Target, a CYTH domain-containing protein from Hyphomicrobiales: MPVEIERKYLVTSDAWREDMAGTPYRQGYMCVSELATVRVRQAGERAFLTIKGATAGLSRAEFEYEIPVPDAEIMLRDHCTKPLIEKTRYEVPFGGKIWTVDVFDAANAGLIVAEVELTHADEQVQIPPWAGREVTDDPRYRNSSLISDPMNGSDQ

Starting binder, a nanobody: DVQLVESGGGLVQAGGSLGLSCAASGTTFSFLYPGWYRQAPGKQREMVATSLPSGNINYADSAKGRFTISRDNAKNTVYLQMNSLKPEDTAVYYCNYIDLSDDDDRTVYWGQGTQVTVSS

A model of the two together, with the target as the first chain:
């Protein structure tokens, strides 16, 4: 049974960081239409092309293909809407869960966002001491919005 | 339809070992990231082991050195080898796969769970 329940927080301290290695991400959209979105993402040494269809009733079609990194580099450079989303992702264990902490760069430099997935809507989540304001329902912090309306750390 | 079926649970004496399997069907799983979680009575589900896009494998502190996650893509199967079991490891064990391809709409697929009971 698929579950799509997450919580999202701003990160206000670096207590989570320790000596963790992060994975650099670069991603952008090649096409956004009512019929589909086409996105390219490079995550470390792997790259992906993702196509999401329009919402049709209960679900949304999704296709994901691993592509060669050199192809993704050209697509990200020349064939995506600018600016790209550029960030480094860290995988941080806390409270019996894995949090992803994304440290944004470039157009969104200064923004750090943590996310965690829940098993059900009313699950009690142990909130890390390094997490700040919850932004789960704030559309400004969606990755798709950060492309067109960067935060630049101005809303800290 | 995506289906995840855990197996291999049962009763084991403290200090013993048990191997869990999670068979996956219904899609290509090479782009999804597997994990093992557990839920003891009266507690919330907690991570035991995850394999994430970084290539890192994350283990809960309680599992480090005792449990090993592994994957056989040819069989679409994820394993959890549990050694040096303790009564505190008693729980229902769940496998999952997470789709981290879209940070705005992350999806987690869960199995039905398999019971592990460790007697002292």
């Amino acid at each position: 049974m698929p579950v799509e329940i997450e919580r999202k927080y701003l990160v206000t301290s670096d207590a989570w960081r320790e000596d963790m290695a992060g994975t650099p991400y670069r991603q952008g959209y090649m096409c956004v239409s009512e019929l589909a979105t086409v996105r390219v993402r490079q995550a470390g040494e792997r790259a992906f092309l993702t196509i999401k269809g329009a919402t049709a009733g209960l679900s949304r079609a999704e296709f994901e293909y691993e592509i060669p990194v050199p192809d993704a580099e050209i697509m990200l450079r020349d064939h995506c809407t600018k600016p790209l989303i550029e960030k480094t992702r860290y995988e941080v264990p806390f409270g019996g869960k894995i949090w992803t902490v994304d440290v944004f760069d470039a157009a969104n430099a200064g923004l750090i966002v943590a996310e965690v997935e829940l098993t059900h809507a009313d699950e009690q989540v142990q909130i890390p001491p390094w997490a700040g304001r919850e932004v789960t329902d704030d559309p400004r912090y969606r990755n798709s919005s950060l492309i067109s309306d960067p935060m630049n750390g101005s809303d800290q | 339809d995506v289906q995840l079926v855990e197996s291999g649970g049962g009763l084991v004496q403290a200090g013993g070992s048990l191997g869990l399997s999670c068979a996956a069907s219904g899609t290509t799983f090479s782009f999804l990231y597997p994990g093992w979680y557990r839920q003891a009575p009266g507690k919330q589900r907690e991570m035991v082991a995850t394999s994430l896009p970084s290539g890192n494998i994350n283990y809960a502190d309680s599992a480090k050195g005792r449990f090993t996650i592994s994957r056989d893509n040819a069989k679409n199967t994820v394993y959890l080898q549990m050694n040096s079991l303790k009564p505190e490891d008693t729980a229902v064990y769940y496998c999952n796969y997470i789709d981290l391809s879209d940070d705005d709409d992350r999806t987690v697929y869960w199995g039905q769970g398999t019971q592990v009971t460790v007697s002292s």

The site lies mainly on the target's strands. It mixes basic residues (R39, R41, K52, K87, R89) and acidic ones (E62, E64, E91, E115, E117) with nonpolar side chains such as F48 and I98. Nothing here is measured: all structures and effects on binding come from computation.

Numbering runs sequentially along each chain, without an antibody scheme. Mutations are always in the binder, and each step is compared with the parent, the best design so far.

## Step 1: I98V/D103V

Does I98V/D103V make this a better or a worse binder?

Prediction: A far worse binder.

In the parent's CDR3, I98 rests against target E117, and D103 forms salt bridges with target R41, K87 and R89. The variant cannot be placed reliably on the target. Removing an acid from that basic cluster is a plausible cause, though the shorter side chain at 98 may contribute.

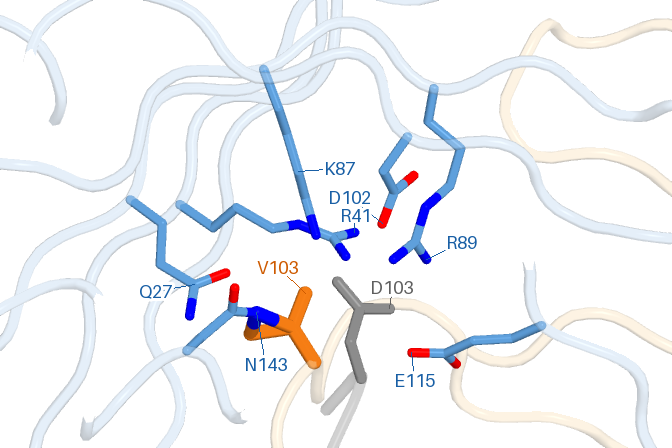
D103V near target R41, K87 and R89, with the old side chain gray, the new one orange and target residues blue. These views use one predicted model apiece and draw its polar contacts as dashes; the text follows the consensus of the predictions, so the two can differ.

## Step 2: I98R/L100H

Is I98R/L100H a neutral change as far as binding goes?

Prediction: Yes, roughly neutral.

Binder R98 adds a salt bridge with target E117. H100 keeps leucine's backbone hydrogen bond to target R41 and gains one with E4. However, the pose shifts, and framework Q44 lets go of target Q124. Gains and losses may cancel, and the parent stays.

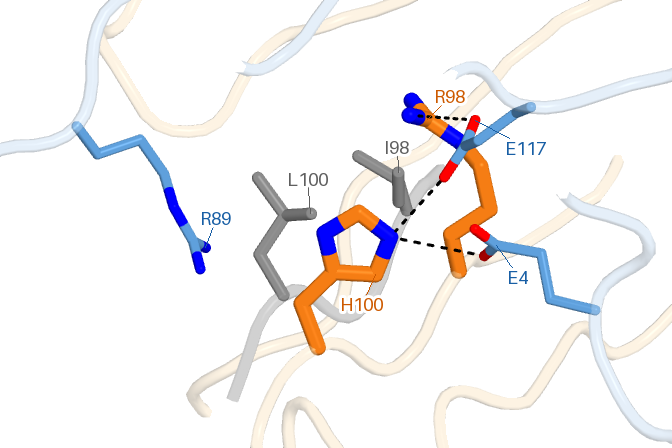
I98R/L100H beside target E4, R89 and E117.

## Step 3: P53L/S54G

Does binding get worse or better with P53L/S54G?

Prediction: Worse, most likely.

In CDR2, P53 only grazes the target, while S54 hydrogen-bonds to target E91 through both side chain and backbone. L53 picks up packing and a backbone bond with E91, but G54 makes no lasting contact. Losing the serine hydroxyl, or loosening the loop, may outweigh that gain.

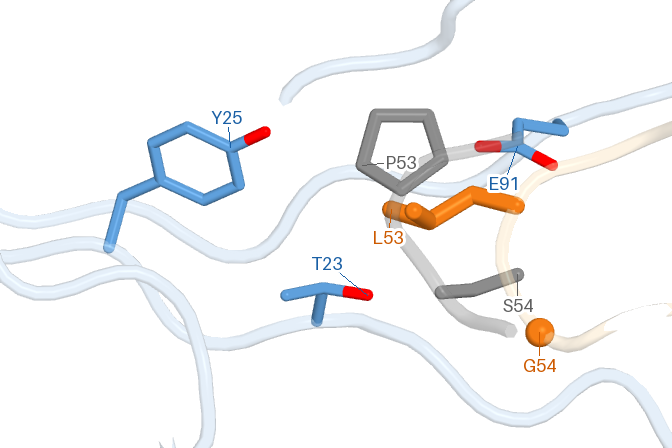
P53L/S54G near target Y25 and E91.

## Step 4: L100W/T107I

True or false: L100W/T107I binds less tightly than the parent.

Prediction: False; it binds more tightly.

Binder W100 keeps the backbone bond to target R41 and now lies against target T100. I107 packs against target P2, as threonine did. Larger nonpolar side chains may bury more surface, although neither mutation can be credited alone. Despite framework M47 losing its contacts with target G96 and I98, this design becomes the parent.

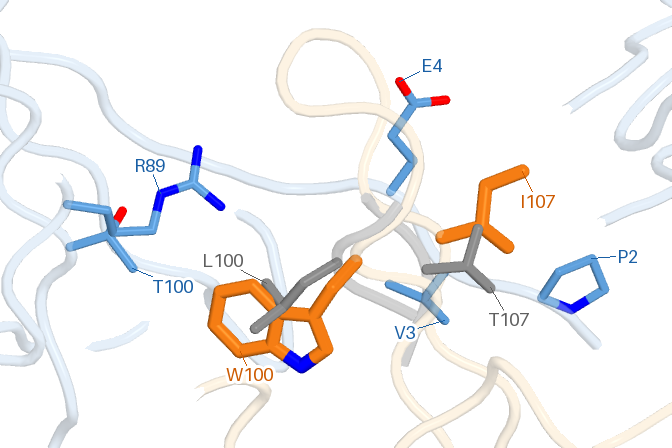
L100W/T107I with target P2, R89 and T100.

## Step 5: P53V/Y109F

Would you expect a better or a worse binder from P53V/Y109F?

Prediction: A much worse one.

The parent's P53 skims target Y25 and E91, and its CDR3 residue Y109 sits against target P2. No dependable pose emerges for the variant. Those contacts do not explain so large a drop, since phenylalanine keeps the ring; proline may instead matter for the shape of CDR2.

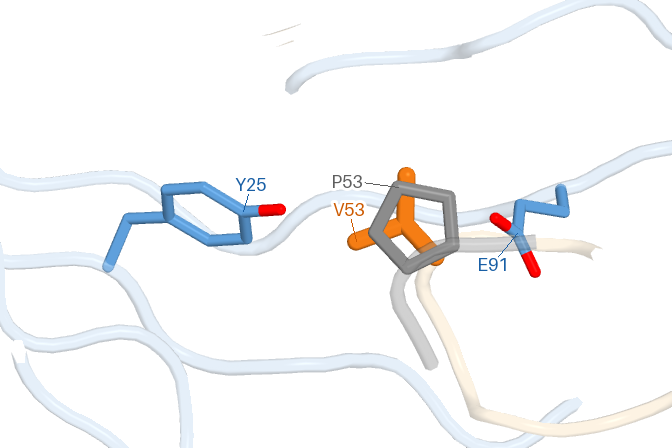
P53V beside target Y25 and E91.

## Step 6: P53L/W100L

Does P53L/W100L leave binding unchanged?

Prediction: No, it is detrimental.

Binder L53 again makes a backbone bond to target E91. Back at leucine, position 100 only brushes the target, giving up the bond to R41 and the packing on target T100. This fits a useful role for tryptophan, though P53L also appeared in an earlier losing pair.

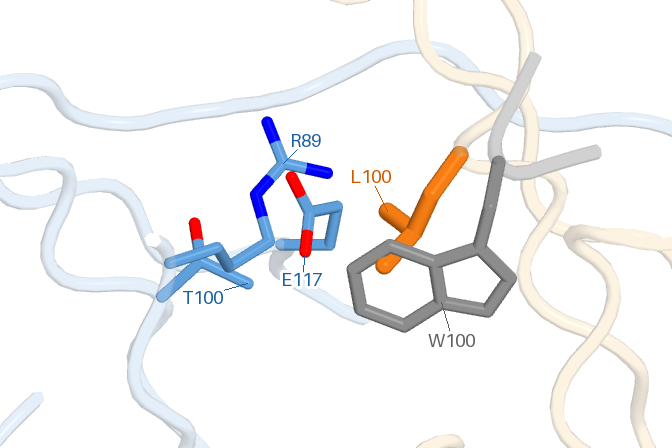
W100L near target R89, T100 and E117.

## Step 7: L52M/Y109K

Which way does binding move with L52M/Y109K?

Prediction: Most likely far down.

In CDR2, M52 touches target E91 and I98, just as leucine did. K109 loses tyrosine's hold on target P2. Nearby, binder I107 also leaves P2, and V108 loses its backbone bond to target V3. The aromatic ring may help keep this stretch against the target's N-terminal strand.

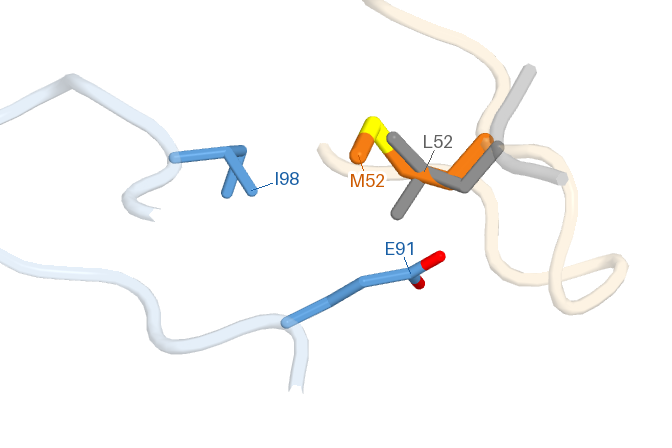
L52M against target E91 and I98.

## Step 8: F31I/N56K

True or false: F31I/N56K weakens binding relative to the parent.

Prediction: True, it binds less tightly.

In CDR1, I31 still packs against target E64, as phenylalanine did. CDR2's N56 was only just in reach of target E91, and K56 forms no stable contact despite its complementary charge. Binder D99 also ends up near the like-charged target E64. That repulsion, or the smaller surface of isoleucine, could account for the loss.

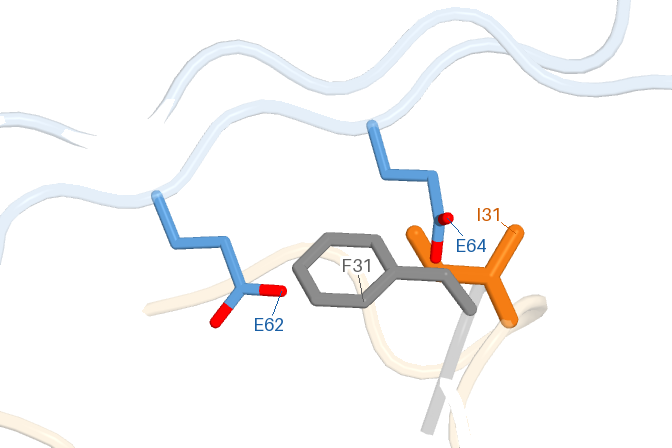
F31I near target E62 and E64.

## Step 9: R106Q/V108L

Is the binder better or worse with R106Q/V108L?

Prediction: Far worse.

The parent's R106, in CDR3, forms salt bridges with target E115 and E117 and hydrogen-bonds to target T100. V108 pairs with target V3 through its backbone. The variant's pose is too uncertain to read. Neutral glutamine cannot replace those salt bridges, making it the likelier cause, but the leucine is not tested separately.

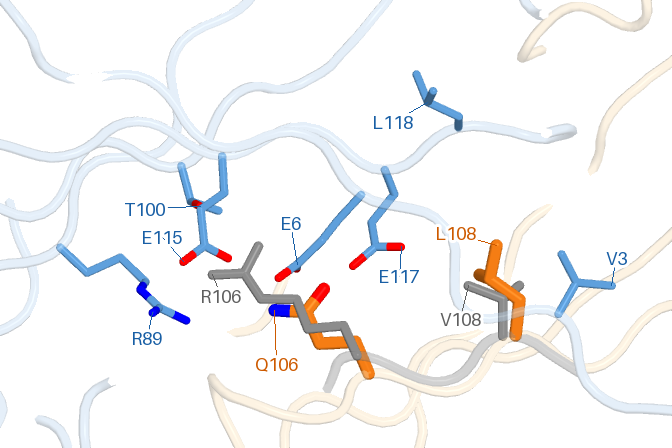
R106Q/V108L with target V3, T100, E115 and E117.

## Step 10: P53K/S101R

Is P53K/S101R neutral for binding?

Prediction: No, it is strongly detrimental.

In the parent's CDR3, S101 hydrogen-bonds to target E62 and, through its backbone, to R39, while P53 hardly reaches the target. The variant has no trustworthy pose. Arginine might suit E62, but it would also bring positive charge near target R39, R41 and K52. Replacing the proline could hurt as well.

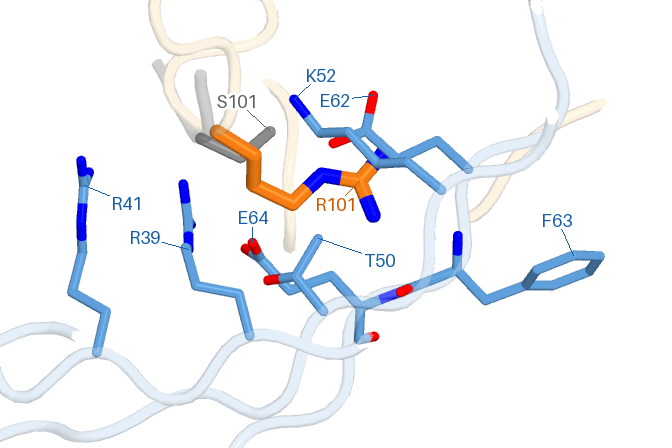
S101R, laid onto the parent's pose, among target R39, R41, K52, E62 and E64.

## Step 11: S101Y/V108T

Does binding worsen or improve with S101Y/V108T?

Prediction: It most likely improves.

Binder Y101 trades serine's bonds to target R39 and E62 for a different neighborhood. It packs against target Y25, A43 and F48, hydrogen-bonds to R46, and makes backbone bonds to R41 and R89. Tyrosine suits such a patch, offering both a ring to bury and a polar tip.

T108 keeps the backbone bond to target V3, while binder S30 and Y33 gain bonds to target R46. The new contacts point to tyrosine, though threonine may share the credit. This design becomes the parent.

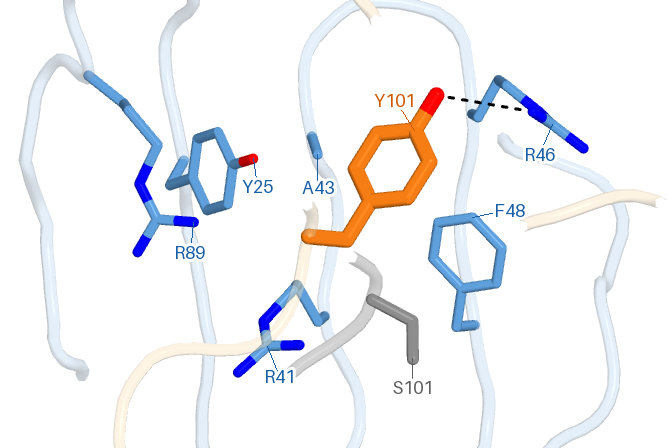
S101Y, with the old binder laid onto the new pose, near target Y25, R41, A43, R46, F48 and R89.

## Step 12: L52F/I107M

True or false: L52F/I107M binds less tightly than the parent.

Prediction: True, and by a wide margin.

Binder F52 keeps its contacts with target E91 and I98 and also reaches target T100. M107 stays on target P2 but swaps L58 for E4. Meanwhile, CDR1 loses the S30 bond to target R46 and the F31 packing on F48. The new side chains may nudge the binder out of its earlier fit.

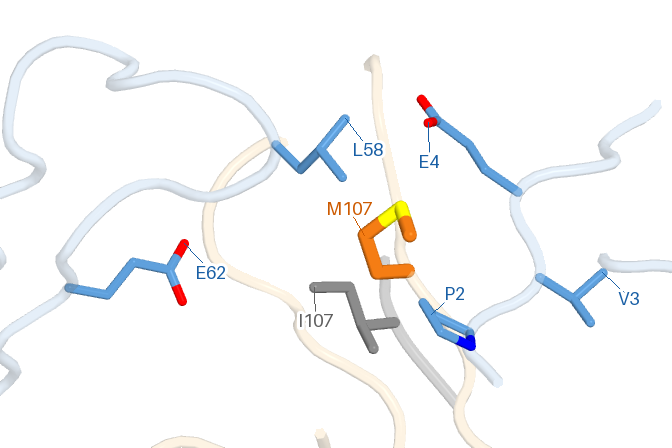
I107M near target P2, E4 and L58.

## Step 13: W100L/D105P

Does W100L/D105P give a better or a worse binder?

Prediction: A considerably worse binder.

In the parent, W100 packs against target I98 and T100, and D105 forms salt bridges with target K52, R60 and R142. No reliable complex is found for the variant. Proline removes that charge and constrains the CDR3 backbone, while leucine offers less packing surface. Either could be responsible.

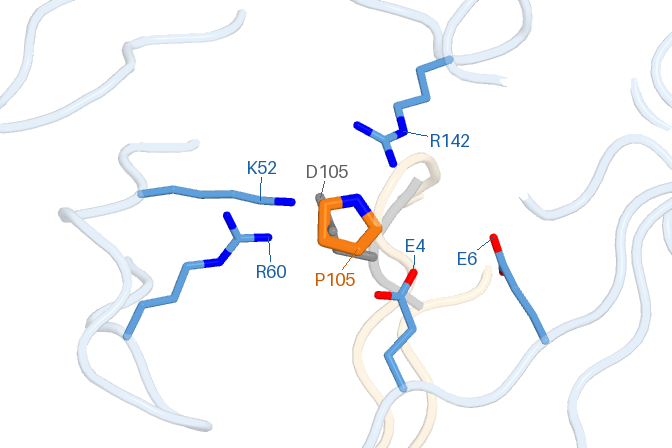
D105P among target E4, K52, R60 and R142.

## Step 14: W100L/T108V

Is W100L/T108V a neutral change?

Prediction: No, it is very harmful.

Both mutations restore starting residues, yet the variant cannot be positioned with confidence. The parent's W100 packs against the target and bonds through its backbone to R89, and T108 pairs with target V3. Since leucine and valine are compatible with the starting pose, the arrangement with Y101 may depend on W100, T108 or both.

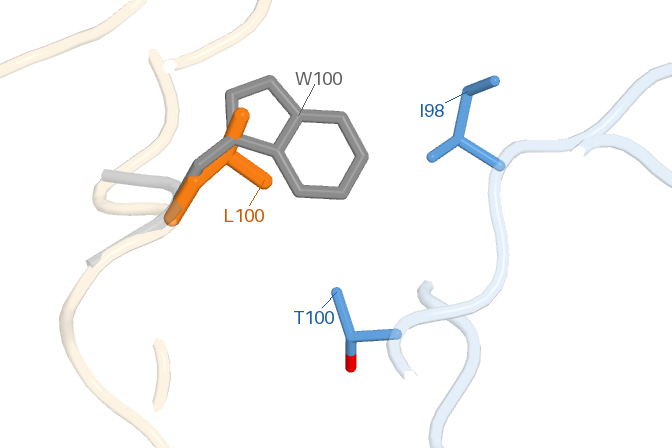
W100L beside target I98 and T100.

## Step 15: L52Y/S54N

Does binding get worse or better with L52Y/S54N?

Prediction: Much worse, most likely.

The parent's L52 lies against target E91 and I98, and S54 hydrogen-bonds to E91. The variant yields no convincing pose. Tyrosine may crowd the space that leucine fills, and asparagine may not reproduce the geometry of serine's bond.

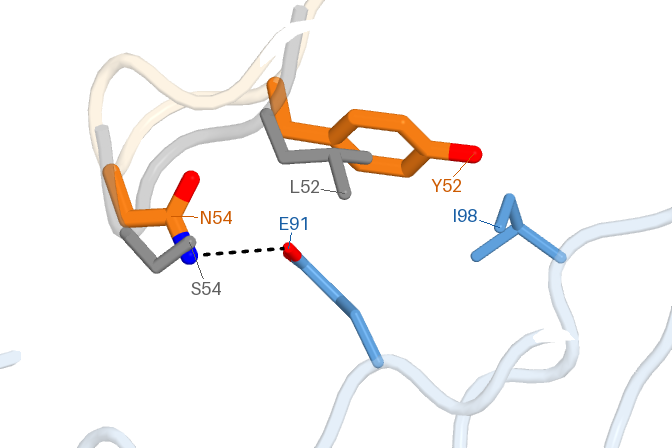
L52Y/S54N at target E91 and I98.

## Step 16: T50I/L52A

True or false: T50I/L52A binds less tightly than the parent.

Prediction: True, far less tightly.

The parent's T50 and L52, both in CDR2, meet target I98. Again the variant's placement is uncertain. Alanine would remove much of leucine's packing surface, and isoleucine at 50 may be unable to make up for it.

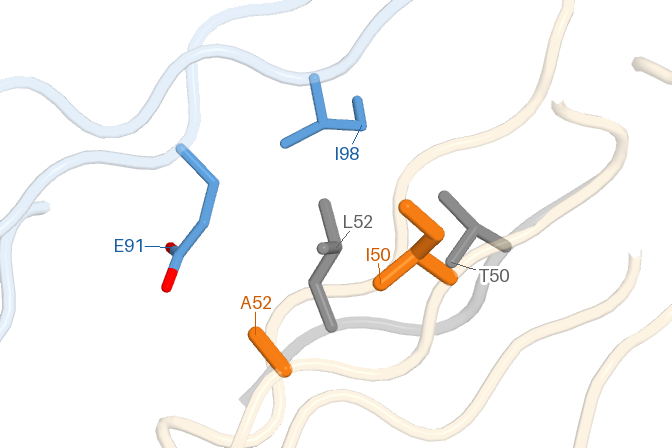
T50I/L52A near target E91 and I98.

## What the target wants

The best design comes from step 11. It carries L100W/S101Y/T107I/V108T, has a confidently modelled interface, and is predicted to bind far better than the starting nanobody.

Final sequence: DVQLVESGGGLVQAGGSLGLSCAASGTTFSFLYPGWYRQAPGKQREMVATSLPSGNINYADSAKGRFTISRDNAKNTVYLQMNSLKPEDTAVYYCNYIDWYDDDDRITYWGQGTQVTVSS

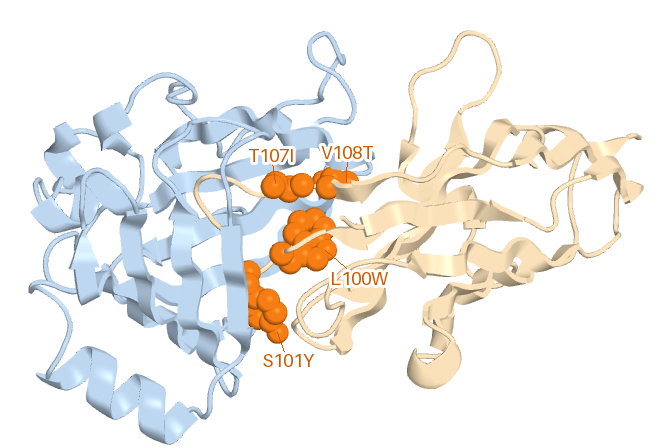
The final complex, with the target pale blue, the binder pale orange and the changed side chains as orange spheres.

Because mutations come in pairs, the needs of single positions are inferences. The predictions favor a CDR3 with large aromatics at 100 and 101: tryptophan against target I98 and T100, and tyrosine against target Y25, A43 and F48. They favor matched charges next, with binder D103 facing target R41 and K87, D105 facing K52, R60 and R142, and R106 facing E115 and E117. Along the target's N-terminal strand, they favor binder I107 and Y109 on P2, with T108 pairing its backbone with V3.

In the other loops, the predictions favor keeping binder F31, L52, P53 and S54, with leucine on target I98 and serine bonded to E91. Every pair that replaces one of these fares worse. They also argue against removing the charges at 103, 105 or 106, returning W100 to leucine, or adding a basic residue merely because an acid lies nearby.